A lone arginine sits among the largely hydrophobic strand residues at this site on a DUF1934 domain-containing protein from Oscillospiraceae. The binder is a nanobody of 118 residues, numbered sequentially along the chain rather than by an antibody scheme. Every structure and binding outcome here comes from computation, not experiment.

Target sequence: MDVMIDMTSVQIVNEDRTVTELVTEGVYRMEGDTVHISYEDSEATGFEGSVTEVEVQGERLASIRRSGTATSNLVIETNKKHYCHYAMPFGEMVIGVYTHAIRNRLTPEGGELFLRYTIDMNGSYLSDNEIRLSVRKA

Starting nanobody: QVQLVESGGGLVRPGGSLRLSCAASGSISRFFAMGWYRQAPGKQRELVARIFPGDITVYADSVKGRFTISRDNAKNAVYLQMNSLKPEDTAVYYCNAQPDLVLGIQYWGQGTQVTVSS

Backbone model:
């Protein structure tokens, strides 16, 4: 199903809030209890030539994967910590991701997803983060 | 609504030094990463250096040991100290800023010319 995707990212560092928004077209499907969302990255994302895939299973597990010219896999698992290997041309950076909440209101017709997590590097706090993703038929 | 403004470019002889500066203005008060790319005529834009949280830095092999990236988070600014400049460093240098890890949105400056010539 062709959709419009509205993603809002909120980054919080020492009470400073940074809000970033991406609006893009993509593909949406639900298979059982798993939602699949994909979109092509553009110059606006700095990853032109890549595809971003979001996968969500209930309120326990999600992933945000980028492949092509850029490669990363962010695993978001409620009340768990995972490590994201953020690949770069000259090496990689390893970021710890602890997920506080996944709120999933996605249906076969679209809907909303909310993610809340904290990131660190080598145990050192970086930021608190929220992502809201809204999907509607194109 | 982010503007990146580069400064410090110019003409310099081989072996000379330049310091590039880039300041961000607009609605974003803090960036996850900032950096510098360059593009020579007829060539693809290439990464020169990036700086990440914890002052983790990445450099192109061609500039390691000669270039140093740094940033001032309070001023939303990033700097590139370029020493021992060579004619092959001649390019337009672009400032880059990435507000957050996930969305991947990046902002670019308009570029500043660096020319290394006798």
């Amino acid at each position: 199903m062709d959709v419009m995707i509205d993603m809002t990212s909120v980054q919080i560092v020492n009470e400073d809030r940074t809000v970033t928004e991406l609006v893009t077209e993509g593909v949406y499907r639900m298979e059982g209890d798993t939602v699949h969302i994909s979109y092509e990255d553009s110059e606006a994302t700095g990853f032109e030539g890549s595809v971003t895939e979001v996968e969500v299973q209930g309120e326990r597990l999600a992933s945000i994967r980028r492949s092509g010219t850029a490669t990363s896999n962010l695993v978001i698992e409620t009340n768990k910590k995972h490590y994201c290997h953020y690949a770069m041309p000259f090496g990689e950076m390893v970021i710890g991701v602890y997920t506080h909440a996944i709120r999933n209101r996605l249906t076969p017709e679209g809907g909303e997803l909310f993610l809340r997590y904290t990131i660190d590097m080598n145990g050192s706090y970086l930021s608190d983060n929220e992502i809201r993703l809204s999907v509607r038929k194109a | 609504q982010v503007q990146l403004v580069e400064s410090g470019g110019g003409l310099v002889r081989p072996g000379g030094s330049l310091r590039l500066s880039c300041a961000a203005s607009g609605s974003i008060s803090r960036f996850f990463a900032m950096g510098w790319y360059r593009q020579a005529p007829g060539k693809q834009r290439e990464l020169v250096a990036r700086i990440f949280p914890g002052d983790i830095t990445v450099y192109a092999d061609s500039v390691k040991g000669r270039f140093t990236i740094s940033r001032d988070n309070a001023k939303n600014a990033v700097y590139l100290q370029m020493n021992s400049l060579k004619p092959e460093d001649t390019a337009v240098y672009y400032c880059n800023a990435q507000p957050d890890l996930v969305l991947g949105i990046q902002y670019w400056g308009q570029g500043t010319q660096v020319t290394v010539s006798s």

At the start, the binder's CDR3 lies across the target's strands, with Val102 hydrogen bonding through its backbone to that arginine, Arg66. CDR1 reaches target Val13 and Asp16, while CDR2 covers target Met88, Met93 and Leu126. Each candidate is compared with the working design, the best so far.

Changing leucine 103 to phenylalanine gives a predicted loss of affinity. The CDR3 leucine rests on target Met7, Ser9, Thr20 and Glu21, whereas the variant cannot be placed with confidence. A rigid ring may fit this surface poorly, but there are no reliable contacts to confirm it.

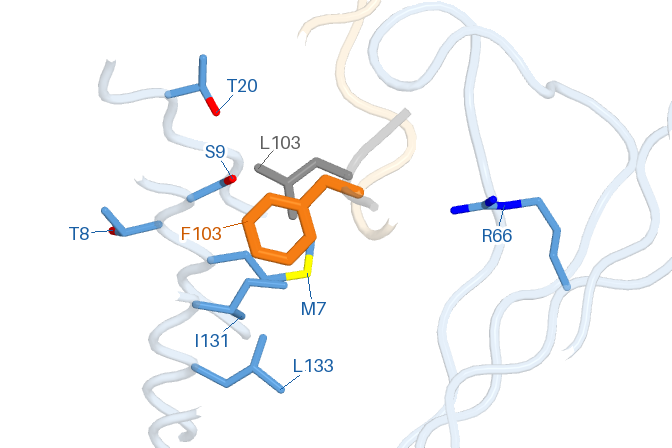
Leucine 103 to phenylalanine near target Met7, Ser9 and Thr20, with the old side chain gray, the new one orange and target residues blue. Only one of the repeated predictions is pictured each time, with dashes for its possible hydrogen bonds; the text counts only contacts that most of the models share.

The binder bearing leucine 101 to tryptophan outperforms the working design in the prediction. This CDR3 leucine touches target Tyr86 and Ile95. The indole keeps Ile95 and extends to Leu74, Cys84, Val97, Tyr117 and Ile119, suggesting a hydrophobic pocket with room for a large ring. Trp101 is carried forward.

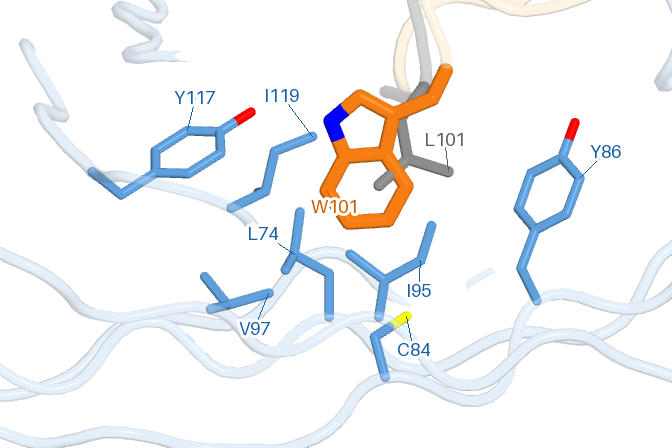
Leucine 101 to tryptophan among target Leu74, Cys84, Tyr86, Ile95, Val97 and Tyr117.

Once tryptophan 101 is changed to methionine, the modelled binder is neither tighter nor weaker. Methionine touches only target Tyr86 and Ile95, much as leucine did, so the contacts do not explain why it keeps pace. The large ring is evidently not essential, though the working design retains it.

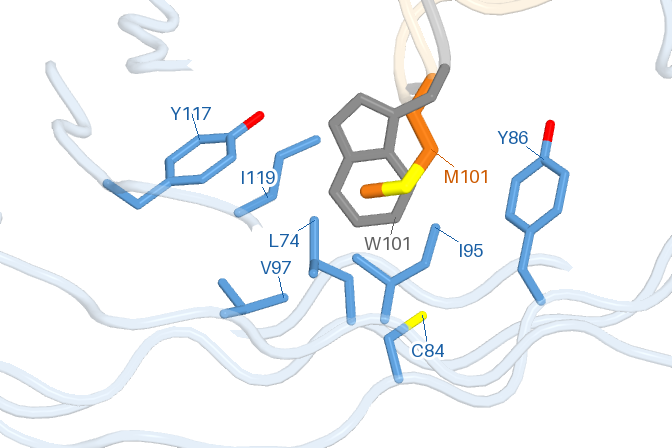
Tryptophan 101 to methionine near target Tyr86, Ile95 and Tyr117.

The variant with phenylalanine 32 to tyrosine is predicted to be a far weaker binder. The CDR1 phenylalanine lies against target Tyr86, Met93 and Ile95. Tyrosine instead meets Gln11 and hydrogen bonds to Ser127, while binder Phe52 and Ile56 lose contacts with target methionines. The hydroxyl probably draws the ring off its hydrophobic seat, at a cost the new bond cannot repay.

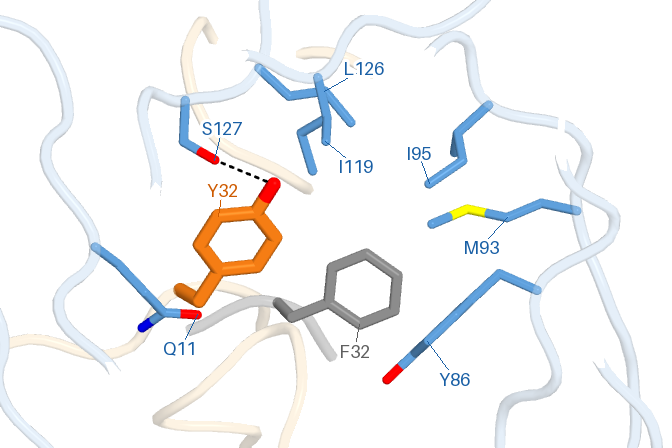
Phenylalanine 32 to tyrosine with target Gln11, Tyr86, Met93, Ile95 and Ser127.

Taking tryptophan 101 to glutamate seems to hurt predicted binding. Glutamate hydrogen bonds to target Tyr117 and Asn129, but of the indole's packing partners it keeps only Ile119. Burying a charge in such nonpolar surroundings is the likely penalty.

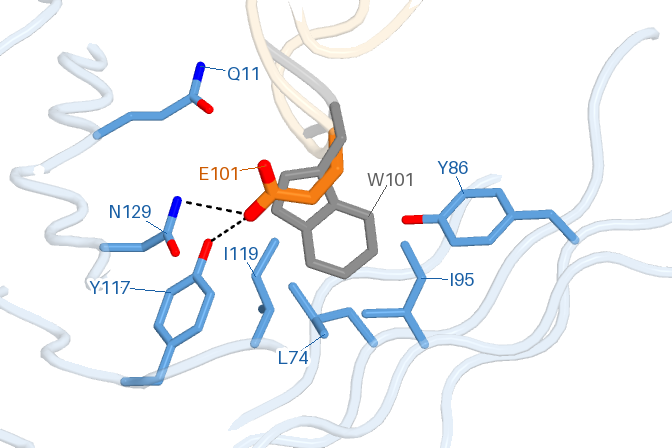
Tryptophan 101 to glutamate near target Tyr117, Ile119 and Asn129.

A candidate combining phenylalanine 32 to leucine, glycine 54 to asparagine, leucine 103 to tyrosine and glycine 104 to lysine loses predicted affinity. The binder shifts, and its Leu32 leaves the hydrophobic patch for target Gln11. Binder Lys104 comes close to the like charge of target Arg66. Either could outweigh the hydrogen bonds that Asn54 makes to target Asn14 and Tyr103 makes to the target's Met7 backbone, but no single substitution can be blamed.

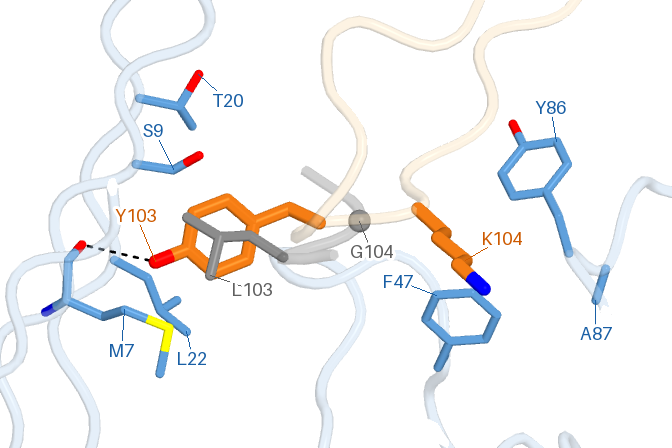
Leucine 103 to tyrosine and glycine 104 to lysine near target Met7, Thr20, Phe47 and Tyr86.

With proline 53 to leucine, the binder is predicted to outperform the working design. This CDR2 position keeps target Leu126 and trades Met93 for Val13, and binder Arg30 gains backbone hydrogen bonds to target Gln11 and Thr18. Leucine's longer reach plausibly bridges the two aliphatic residues and helps CDR1 settle. Leu53 joins Trp101 in the working design.

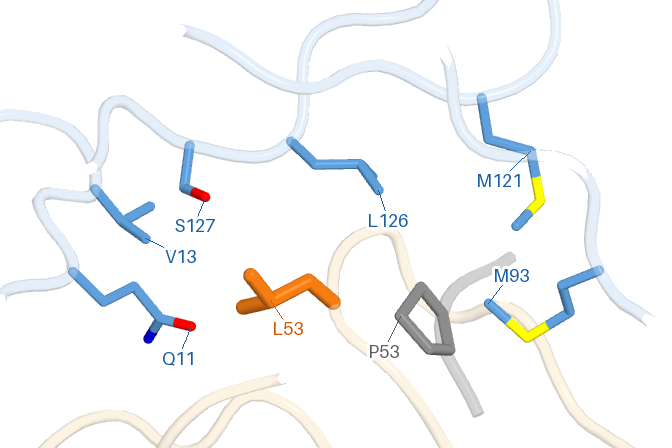
Proline 53 to leucine with target Val13, Met93 and Leu126.

Once serine 29 to lysine, leucine 53 to glycine, aspartate 100 to serine and glycine 104 to threonine are introduced, the binder becomes far weaker in the prediction. No dependable pose emerges. The set removes the leucine that meets target Val13 and Leu126 and the aspartate that bonds to target Ser9, but their separate costs are unknown.

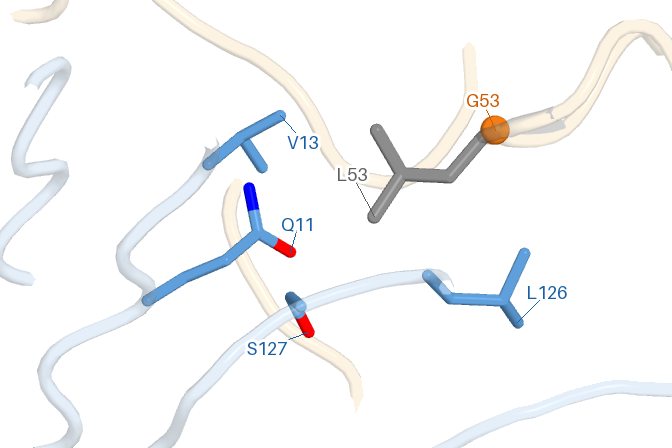
Leucine 53 to glycine near target Val13 and Leu126, with the variant laid onto the earlier design's pose.

The variant with proline 99 to arginine, tryptophan 101 to leucine, isoleucine 105 to glycine and glutamine 106 to phenylalanine is computed to bind about equally well. In a shifted pose, binder Leu101 covers less of the pocket, and Gly105 gives up target Thr20 and Leu22 for a backbone bond with Thr45. Binder Arg99 stays on target Thr20, and Phe106 reaches Phe47 and Pro89. Gains and losses may cancel, and none of these substitutions is kept.

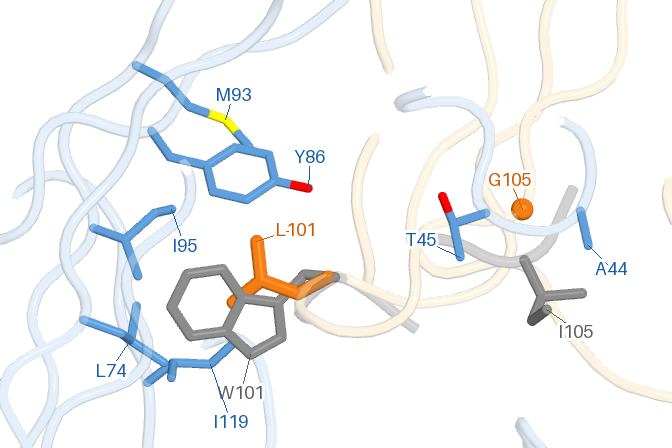
Tryptophan 101 to leucine and isoleucine 105 to glycine with target Thr45, Tyr86, Ile95 and Ile119.

Changing valine 102 to threonine appears to hurt modelled binding. The backbone bond to target Arg66 and the contact with Ile131 survive, but Leu74 is lost. Threonine hydrogen bonds to target Tyr117 while binder Trp101 loses its own bond to that residue. The hydroxyl thus seems to give up nonpolar packing for no net polar gain.

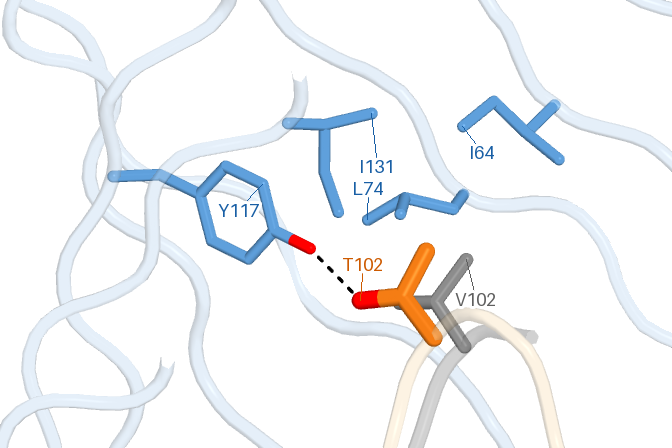
Valine 102 to threonine near target Leu74, Tyr117 and Ile131.

Shortening isoleucine 105 to valine brings a predicted drop in affinity. Both side chains touch target Thr20 and Leu22, although binder Leu103 loses target Glu21. Valine may cover the surface less fully, but the contacts offer little explanation.

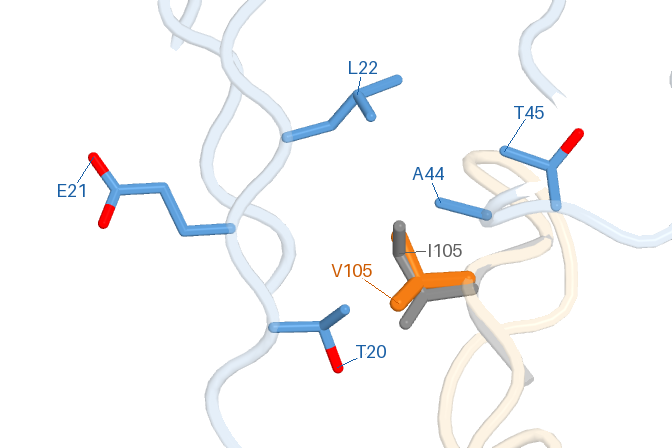
Isoleucine 105 to valine beside target Thr20 and Leu22.

The binder carrying glycine 104 to methionine underperforms the working design in the model. Methionine reaches target Phe47, Arg66 and Tyr86 but forfeits glycine's backbone bond with Gly46. Since every candidate with a side chain here has fared worse, this part of CDR3 may depend on glycine's small size or backbone freedom.

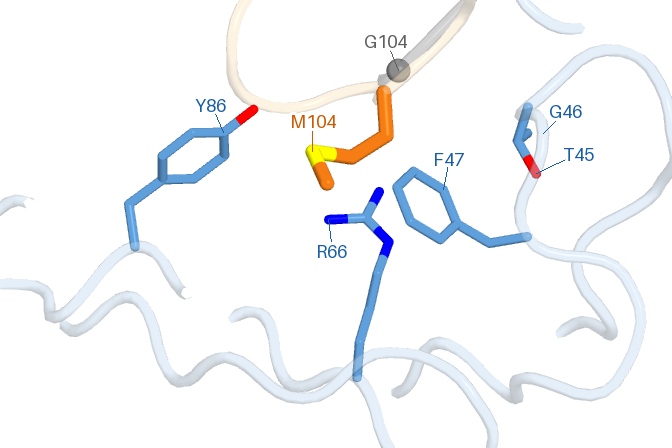
Glycine 104 to methionine near target Gly46, Phe47, Arg66 and Tyr86.

After phenylalanine 31 to histidine, glycine 54 to leucine, tyrosine 59 to leucine and valine 102 to tyrosine, the binder is expected to be much weaker. Binder positions 31 and 59 hardly engage the target before or after, and Leu54 gains target Leu126. Binder Tyr102 keeps the Arg66 bond but swaps target Leu74 for Ile64, while CDR1 lets go of target Thr18. These modest changes do not clearly account for so large a loss.

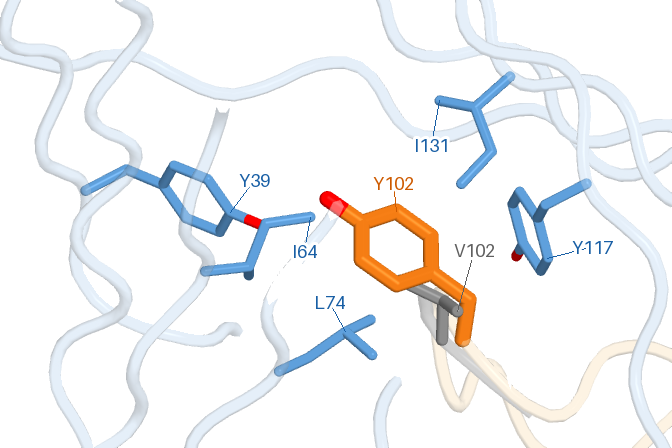
Valine 102 to tyrosine among target Ile64, Leu74, Tyr117 and Ile131.

As a variant of the working design, tyrosine 59 to phenylalanine is an equally effective binder by prediction. Either CDR2 ring only grazes target Phe90, so the hydroxyl appears to contribute little. Tyr59 stays.

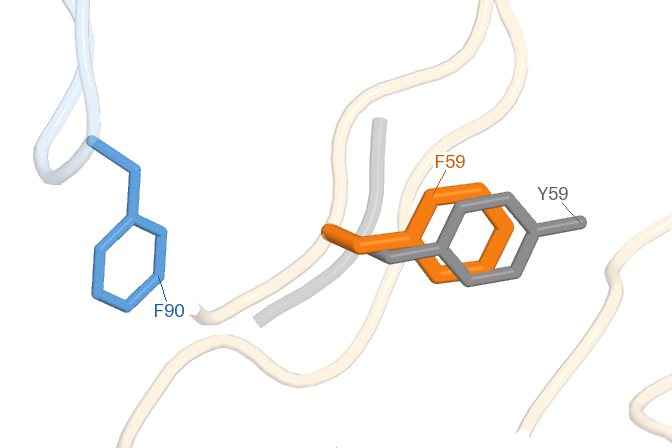
Tyrosine 59 to phenylalanine beside target Phe90.

Together, proline 99 to glutamate, aspartate 100 to glycine, tryptophan 101 to isoleucine and valine 102 to isoleucine seem to hurt predicted binding badly. Binder Ile102 still packs well, but positions 99 and 100 largely release target Thr20 and Ser9, and Ile101 covers less of the pocket. Binder Arg30 also loses its salt bridge to target Asp16. Several anchors loosening at once probably explains the size of the drop.

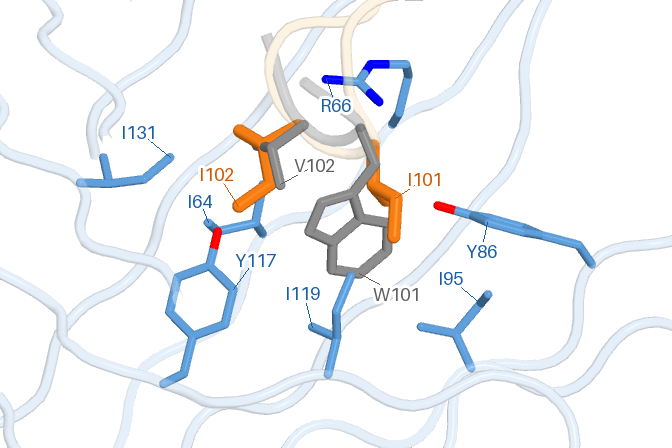
Tryptophan 101 to isoleucine and valine 102 to isoleucine near target Arg66, Tyr86, Ile95 and Ile131.

Combining arginine 30 to methionine, tryptophan 101 to methionine, leucine 103 to isoleucine and isoleucine 105 to arginine gives a large predicted loss. The model finds no reliable placement. Met101 was tolerated alone, so suspicion falls on the removed salt bridge to target Asp16 and the altered side chains around target Thr20, without singling out any one.

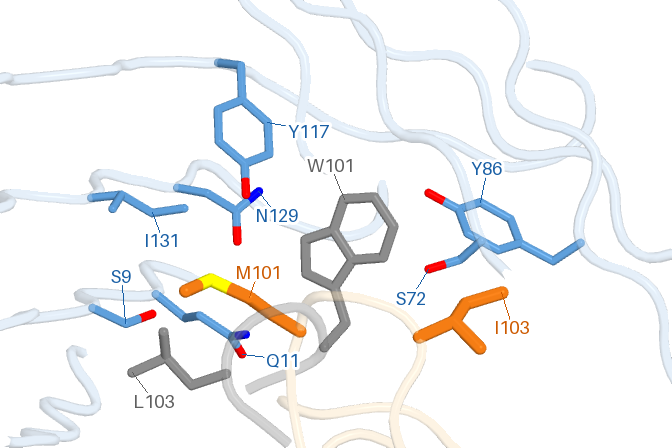
Tryptophan 101 to methionine and leucine 103 to isoleucine near target Ser9, Tyr86, Tyr117 and Ile131.

The binder bearing glycine 54 to arginine, proline 99 to arginine, isoleucine 105 to tyrosine and glutamine 106 to phenylalanine is predicted to outperform the working design. Where glycine barely reached the target, Arg54 lies along target Tyr125 and Leu126 and hydrogen bonds to Asn14 and the Leu126 backbone. Arg99 adds hydrogen bonds to target Thr20 and the Val19 backbone. Tyr105 spans target Thr20, Ala44 and Thr45 and bonds to the backbones of Glu21 and Thr45, while Phe106 trades a backbone bond with target Ala44 for packing on Phe47.

Long side chains that both pack and hydrogen bond plausibly suit these more polar margins. Credit cannot be divided, and Arg99 and Phe106 also appeared in a candidate that only broke even. All four substitutions are kept.

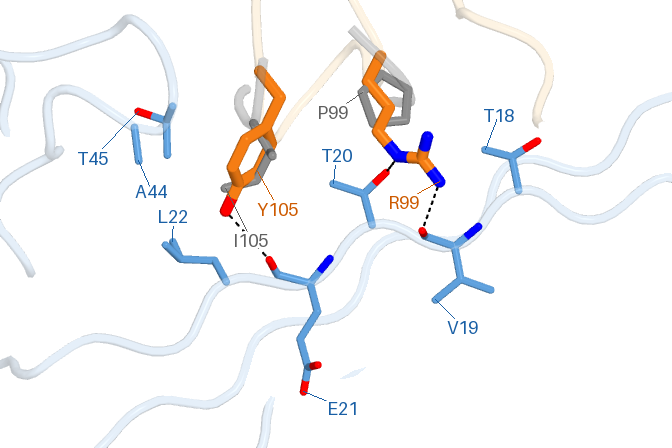
Isoleucine 105 to tyrosine and proline 99 to arginine along target Val19, Thr20, Glu21, Ala44 and Thr45.

This candidate is the best overall, with a confidently modelled interface and far better predicted binding than the start. It carries Leu53, Arg54, Arg99, Trp101, Tyr105 and Phe106.

Final nanobody: QVQLVESGGGLVRPGGSLRLSCAASGSISRFFAMGWYRQAPGKQRELVARIFLRDITVYADSVKGRFTISRDNAKNAVYLQMNSLKPEDTAVYYCNAQRDWVLGYFYWGQGTQVTVSS

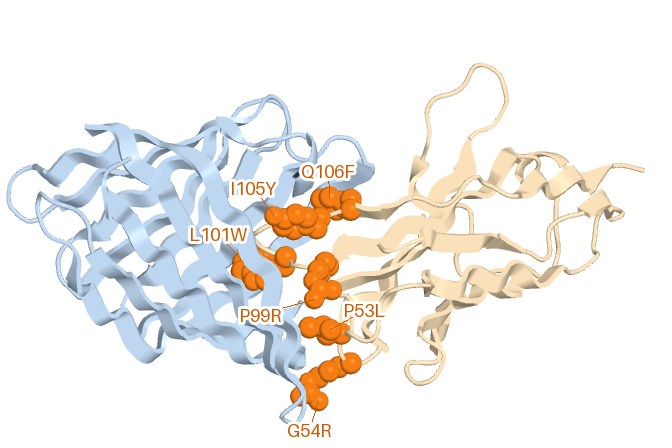
The whole final complex, with the target pale blue, the binder pale orange and side chains that differ from the start as orange spheres.

For this target, the predictions favor a nonpolar CDR3 center. Binder position 101 does well with tryptophan in the pocket around target Ile95 and Tyr117, and about as well with methionine. Position 102 prefers valine against target Ile131, with its backbone bonded to Arg66, and 103 prefers leucine over target Met7 and Thr20. Beyond CDR3, the favored residues are phenylalanine at 32 against target Met93 and leucine at 53 between target Val13 and Leu126.

Around that center, the best model keeps binder Arg30 on target Asp16 and binder Asp100 on target Ser9, and benefits from Arg54, Arg99, Tyr105 and Phe106 as a group. The predictions argue against a hydroxyl at binder position 32 or 102, a negative charge at 101, an aromatic ring at 103, a side chain at 104 and valine at 105. Extra hydrogen bonds are a poor trade when they cost the central hydrophobic packing.